Designing a nanobody against a halobacterial Zn-ribbon OB-fold protein

The site on this target, a Zn-ribbon domain-containing OB-fold protein from Halobacteria, posed a mixed chemical problem. Aromatic rings, prolines and methionines lay beside an arginine and polar loop backbone, so a binder had to cover greasy surface without leaving buried polar groups unpaired.

Target sequence: MSDTTKPDAPEPSNATQEYWKATTEDQLVLPYCLDCEDYFFYPRGYCPNCMSANIEYREASGEAELVSYTTVYRPPAPSLQERAPYINAIVRLEEGVQMMSNIEAESEEHLEVGMPVEVTFVETSGEYKLPYFEPAGGE

Starting nanobody: EVQLVESGGGLVQTGGSLRLSCTASGSILVFQIMGWYRQVPGTQYELVAGINLKDVTRYEDSVKGRFTISRDNAKNTLYLQMNSLKPEDTGMYYCAGEYIGQLRESWGQGTQVTVSS

Co-folded model of the target and the binder:
Amino acid sequence: MSDTTKPDAPEPSNATQEYWKATTEDQLVLPYCLDCEDYFFYPRGYCPNCMSANIEYREASGEAELVSYTTVYRPPAPSLQERAPYINAIVRLEEGVQMMSNIEAESEEHLEVGMPVEVTFVETSGEYKLPYFEPAGGE
Amino acid sequence: EVQLVESGGGLVQTGGSLRLSCTASGSILVFQIMGWYRQVPGTQYELVAGINLKDVTRYEDSVKGRFTISRDNAKNTLYLQMNSLKPEDTGMYYCAGEYIGQLRESWGQGTQVTVSS
């Protein structure tokens, strides 16, 4: 099985256009609710806490903490089976928002809950990239 | 994936009322926001009414005071009560939910609302 299979390109919506456009420049942006004065993850035009439309997008640092991870060997969708095995994860961004993503690592052998990870942009079959995460290169 | 199915659309005269229902195949608590959307011709969907997990609501300005969104978590159903309907309310109405923590949505297939003058 080849590890070089590119993920499918995302299909942006009106609400997610700015998020996906930023990935083409290797930037992670997050919506920020000006009324709640806090970030949220799902990049749409309304805050999920207060339903306000007073939203702006801000560049995130890309720094995160690994919350959980699992290696997916047999995903339920046939389209995902060509990319298995892959490491699915929840990360907590420095900005306080959790997101689901994948970890770019050969295996979960050196992963630990709580370790620092940083965003890495993975090319897709289209123009947009996916913000995956990798162990932080603190070296 | 949670499937959403709308019902309750139809033909009604100006000033009339309709109640739309959106029944989910699973728990609607997997969505951080659910809403009713209508398609603007030639463009993407716009939010008519939305509701979050804390029952905070948002309405498009043109429907405020006339439409009421609500949900029944036990029945996994979202509702839109539409009163004082106007011809400009005519359109295809879709139920949608945005999953917590994911860049993913579920959408229904839509129900037609037609308001005659």

Every complex described here was modelled, and every outcome was predicted from those models, not measured. Numbering is sequential along each chain and follows no antibody scheme. Each variant was made from the best design so far and compared with it.

The first variant paired L103→T with E105→Y in CDR3 and came out far behind in the prediction. L103 had nestled against target Y19, W20, F41, Y42 and P43, while E105 only grazed target S13 and Y42. The variant could not be placed reliably. A small polar threonine probably suited that aromatic patch poorly, though the tyrosine may have contributed.

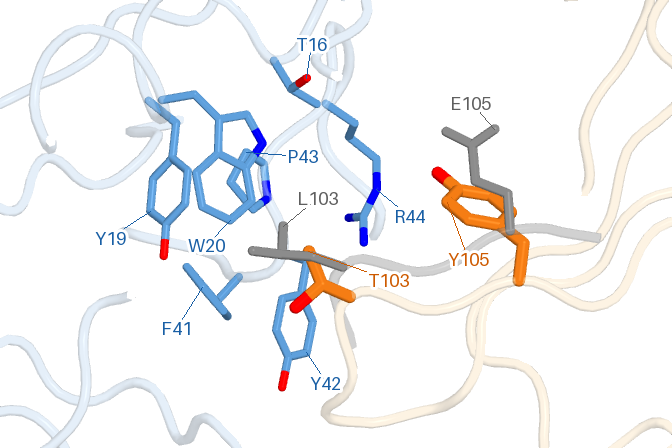
L103→T and E105→Y near target Y19, W20, F41 and Y42, with old side chains gray, new ones orange and target residues blue. These views use one predicted model apiece and draw its polar contacts as dashes; the text counts only contacts that most of the models share.

With G50→N in CDR2, computed binding went down sharply. The glycine had just brushed target M51, and no trustworthy arrangement emerged with asparagine. An amide may have been hard to satisfy there, but the contacts did not settle the cause.

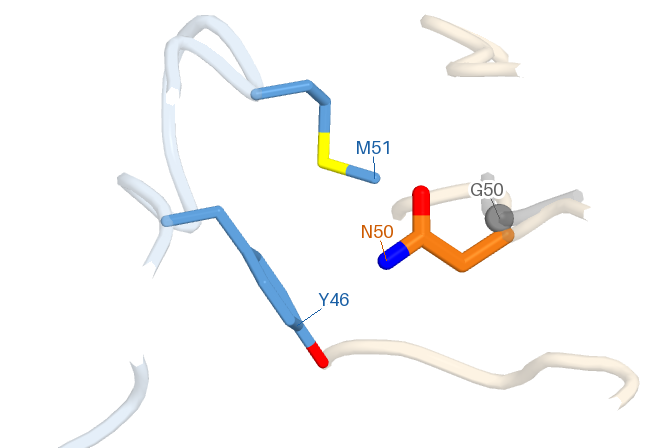
G50→N beside target Y46 and M51.

Combining G50→S with G101→Q in CDR3 made the modelled interface deteriorate badly. The glycines had lightly touched target M51 and M100, respectively. Without a dependable model of the variant, neither change could be singled out.

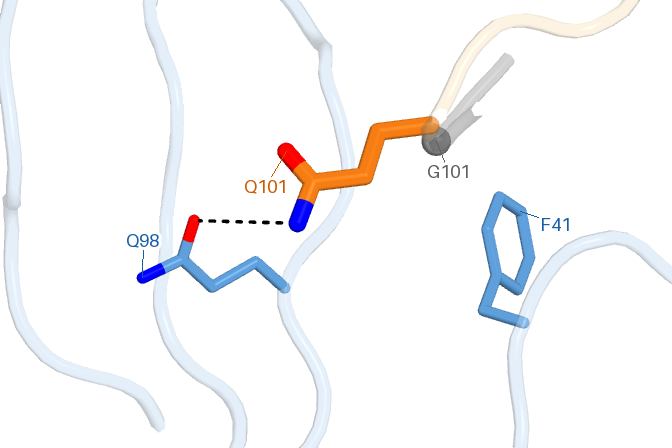
G101→Q with target F41 and Q98.

E105→K was predicted to destabilize the complex. The lysine found no lasting partner in place of glutamate's glancing contacts, and binder E98 stopped packing against target R44. A positive charge near that arginine was plausibly unwelcome.

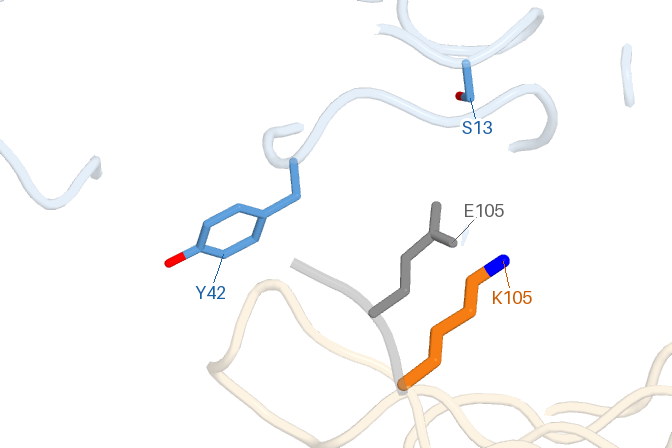
E105→K near target S13 and Y42.

E98→D together with G101→Y came out ahead in the prediction. The shorter acid kept the salt bridge to target R44 and added contact with target Y42. Where glycine had offered almost nothing, Y101 lay against target strand residues I90, Q98 and M99, and its backbone hydrogen-bonded to that of target M100.

Nearby, binder Q102 settled onto target M100 and binder Q32 bonded to the backbone of target F41, although binder R58 left target A53. Covering the strands probably helped, but neither change was tested alone. Both were carried forward.

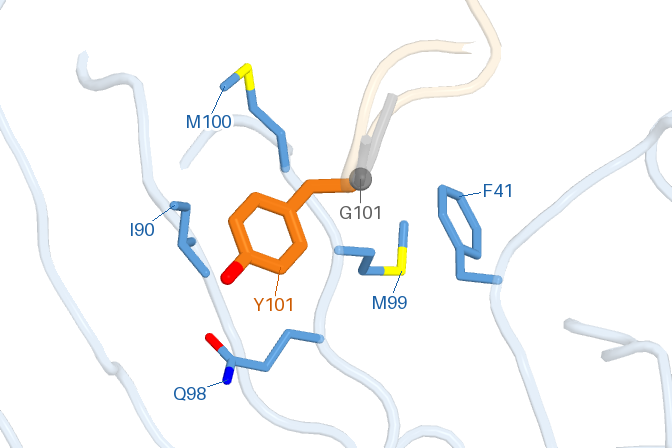
G101→Y with target I90, Q98, M99 and M100.

On that background, Q102→M plus L103→Y lowered computed binding. Methionine rested on target M100 as glutamine had, but Y103 touched only target W20 and Y42, giving up Y19, F41 and P43. The rigid ring seemed a poorer fit than leucine, and contact between binder Q44 and target N14 did not compensate.

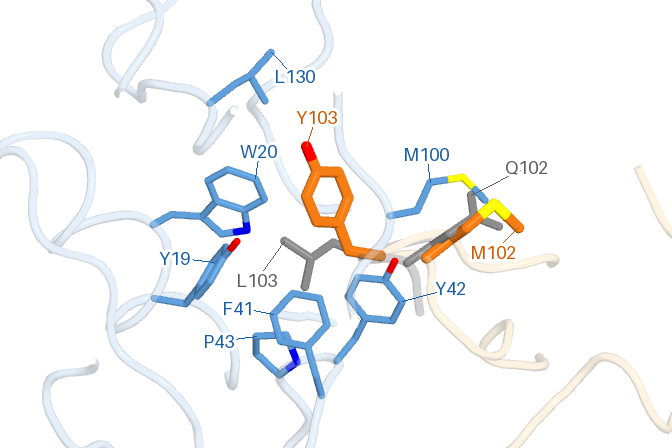
Q102→M and L103→Y with target Y19, W20, Y42 and M100.

The variant carrying I33→V in CDR1 and G50→R scored below the best design so far. V33 kept isoleucine's contacts with target P48 and M51, and both new residues reached target Y46, with R50 also lying on M51. However, binder L47 and R58 lost target Y46, and binder V56 lost target M51. Arginine could thus be accommodated, but apparently by displacing its neighbours.

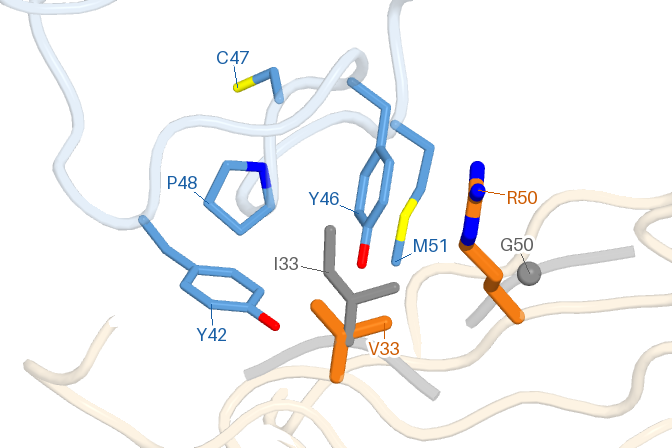
I33→V and G50→R with target Y46, P48 and M51.

The modelled interface deteriorated with D98→W. Tryptophan still leaned on target R44, but the salt bridge and the contact with target Y42 disappeared. The arginine appeared to prefer an opposite charge here to a large ring.

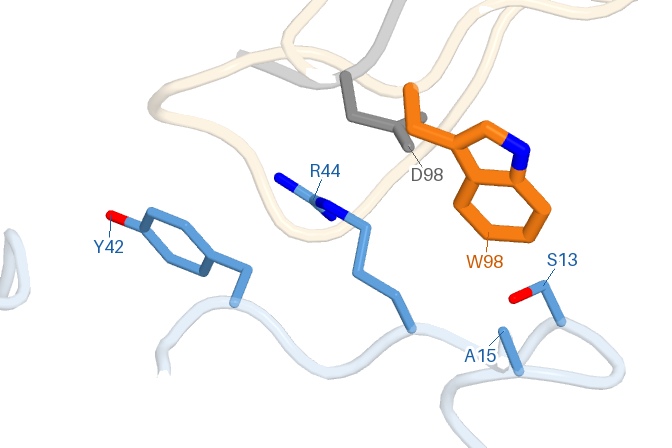
D98→W beside target Y42 and R44.

E105→T left computed binding about level and was not kept. The glutamate, by now salt-bridged to target R44, gave way to a threonine hydrogen-bonded to target Y42, while binder Q44 bonded to target N14. These polar interactions may have roughly balanced out.

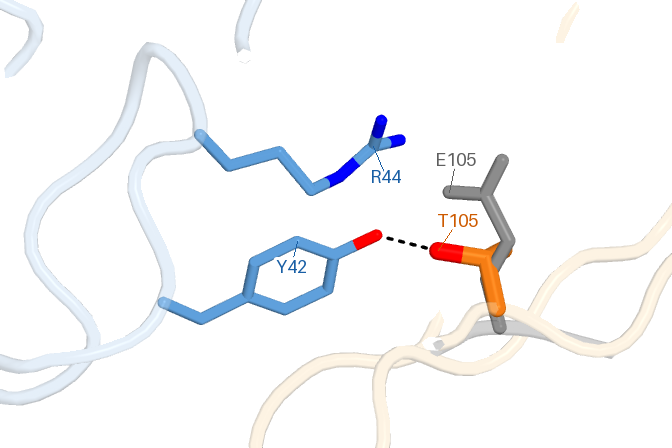
E105→T with target Y42 and R44.

N52→K in CDR2 was predicted to destabilize the complex severely. Asparagine had hydrogen-bonded to the backbone of target P48 and N49 while resting against target M51. The lysine variant had no convincing placement, probably because a long charged chain could not reproduce the compact amide's geometry.

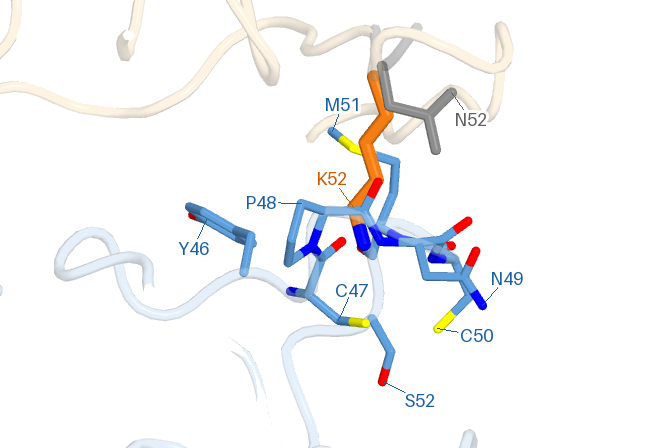
N52→K, laid onto the earlier design's pose, with target P48, N49 and M51.

With L103→I, the modelled interface improved. Isoleucine retained target Y19, W20, F41 and P43 and added T16 and Y42. The two side chains are isomers, so the gain probably came from shape, with branching nearer the backbone fitting the patch more closely. I103 joined D98 and Y101 in the best design so far.

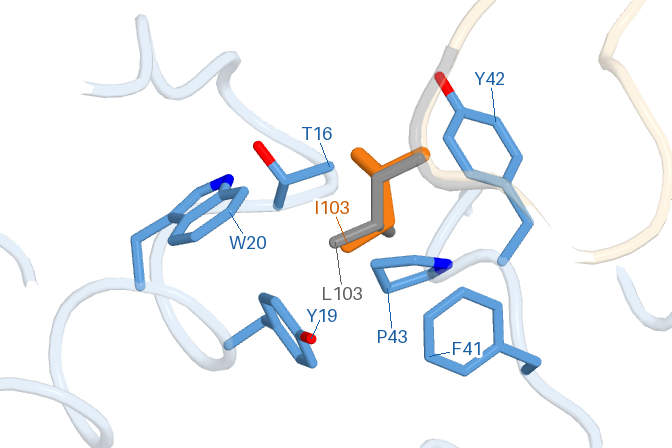
L103→I among target T16, Y19, W20, F41, Y42 and P43.

I33→P fell far behind in the prediction. Isoleucine had covered target Y46, P48 and M51, and the proline variant yielded no reliable complex. Proline has less reach, lacks a backbone NH and restricts the chain, any of which could have disturbed this part of CDR1.

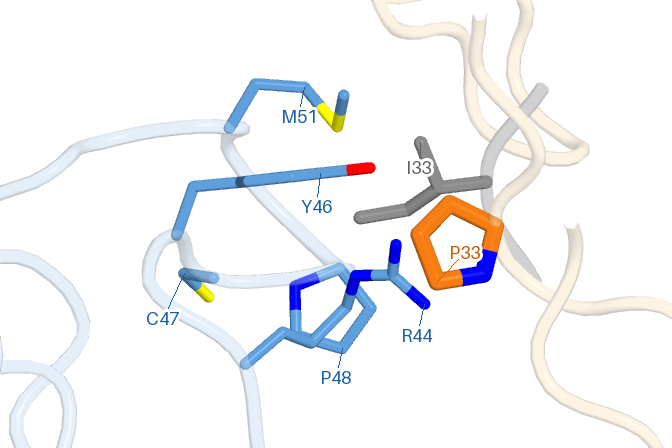
I33→P near target Y46, P48 and M51.

Computed binding went down when N52→S was paired with Q102→G. Serine kept the hydrogen bond to the backbone of target P48 but lost that to N49. Glycine gave up target M100, and binder Y101 lost a hydrogen bond it had been making to target Q98. Either truncation could have been responsible.

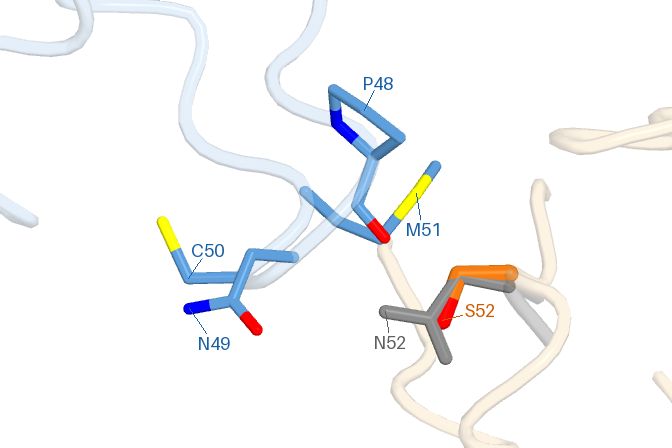
N52→S beside target P48, N49, C50 and M51.

Y101→F made no clear difference in the prediction, and tyrosine stayed. Phenylalanine preserved the packing against target I90, Q98 and M99 and the backbone pairing with M100, losing only the hydrogen bond to Q98. That suggested the hydroxyl added little.

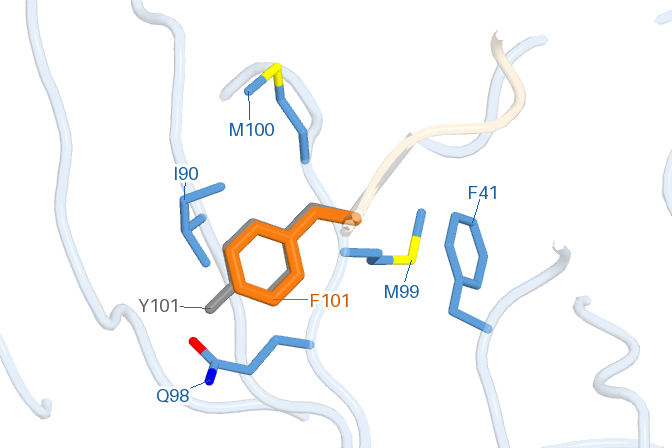
Y101→F with target I90, Q98, M99 and M100.

The pair D98→E and R104→S scored below the best design so far. Glutamate kept the salt bridge to target R44 and the packing against Y42, and binder position 104 only skimmed Y42 with either residue. Binder I103 lost target T16, but otherwise the contacts explained little, and the cost could not be assigned to one change.

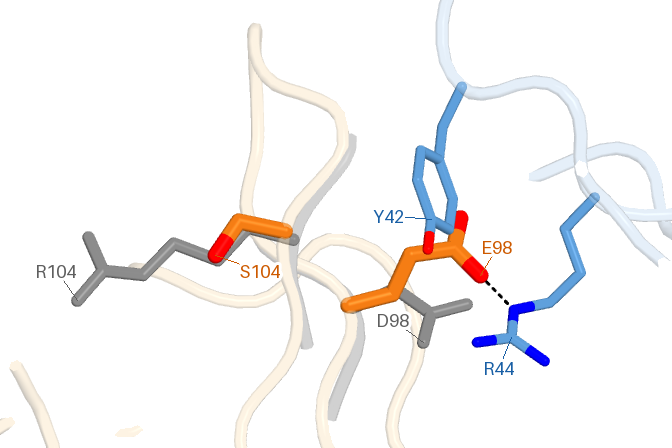
D98→E and R104→S near target Y42 and R44.

Q102→L came out behind in the prediction. Leucine still lay on target M100, but neighbouring binder Y101 lost its hydrogen bond to target Q98 and its contact with M99. The branched side chain may have nudged the loop off the strands.

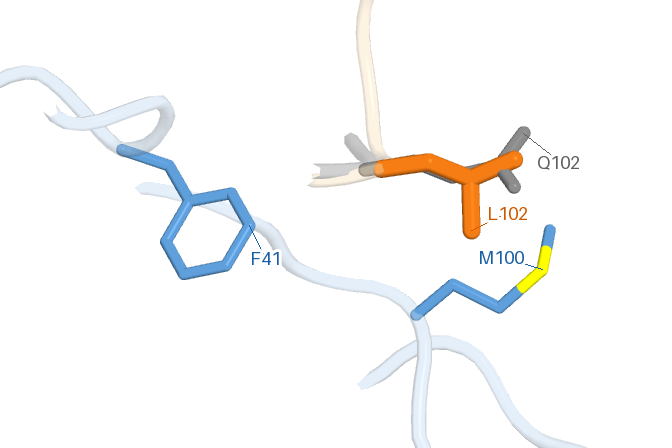
Q102→L with target F41 and M100.

I103→Y sent computed binding steeply down. Tyrosine held on to target W20 and Y42 but abandoned T16, Y19, F41 and P43, and binder Y101 lost target M99. This echoed the earlier tyrosine at 103, now without a second change, and suggested that the ring could not settle into the patch.

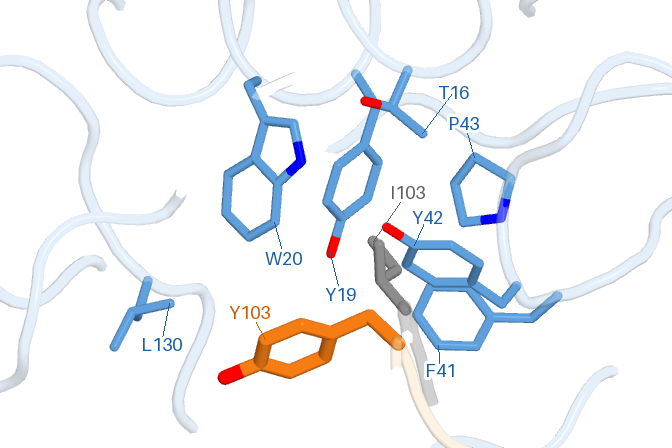
I103→Y among target T16, Y19, W20, F41, Y42 and P43.

Q32→Y in CDR1 with V56→I in CDR2 roughly tied with the best design so far in the prediction and was not adopted. Y32 kept target P48 and added Y42, while I56 covered target C50 and M51 just as valine had. The extra bulk brought no evident net benefit.

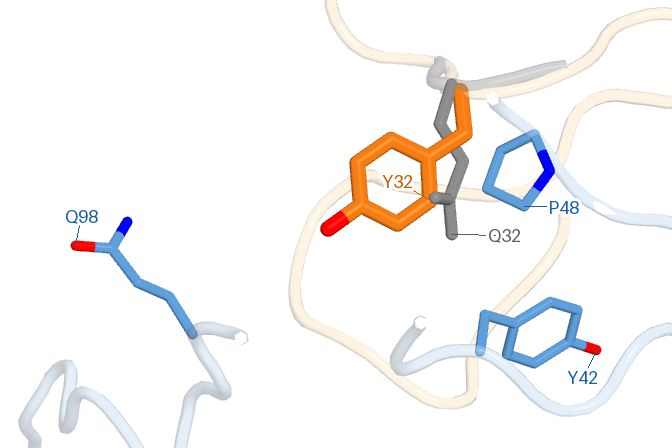
Q32→Y near target Y42, P48 and Q98.

The best design overall carried E98→D, G101→Y and L103→I, all in CDR3. It came out far ahead of the starting nanobody in the prediction, although confidence in its modelled interface was only moderate.

Final sequence: EVQLVESGGGLVQTGGSLRLSCTASGSILVFQIMGWYRQVPGTQYELVAGINLKDVTRYEDSVKGRFTISRDNAKNTLYLQMNSLKPEDTGMYYCAGDYIYQIRESWGQGTQVTVSS

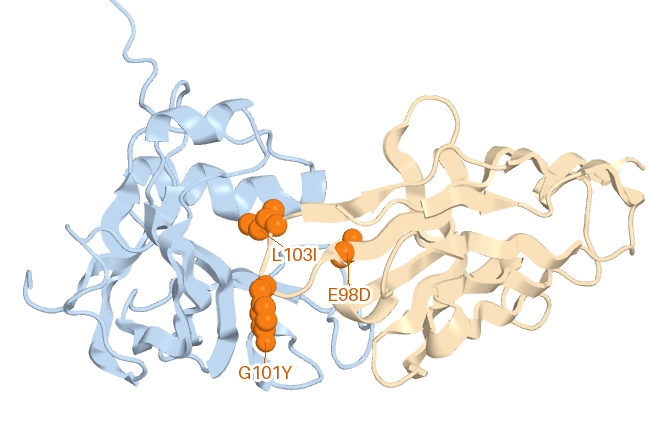
The whole final complex, with the target pale blue, the binder pale orange and the side chains that differ from the start as orange spheres.

For this target, the predictions favored a branched aliphatic residue at binder position 103, with isoleucine the best of those tried against the patch around target W20 and F41. They also favored a tyrosine or phenylalanine at 101, its backbone paired with target M100, alongside glutamine at 102 and an acid at 98 facing target R44, aspartate in the best design. Position 105 accepted glutamate or threonine. Against the target loop from Y46 to M51, the favored design retained hydrophobic I33, glycine at 50 and the compact amide of N52, supported by binder L47, K54, V56 and R58.

The predictions argued against tyrosine at 103, tryptophan at 98, leucine at 102, lysine at 52 or 105, proline at 33 and asparagine at 50. Overall, they favored closely fitted hydrophobic side chains combined with polar partners for the target's arginine and exposed backbone.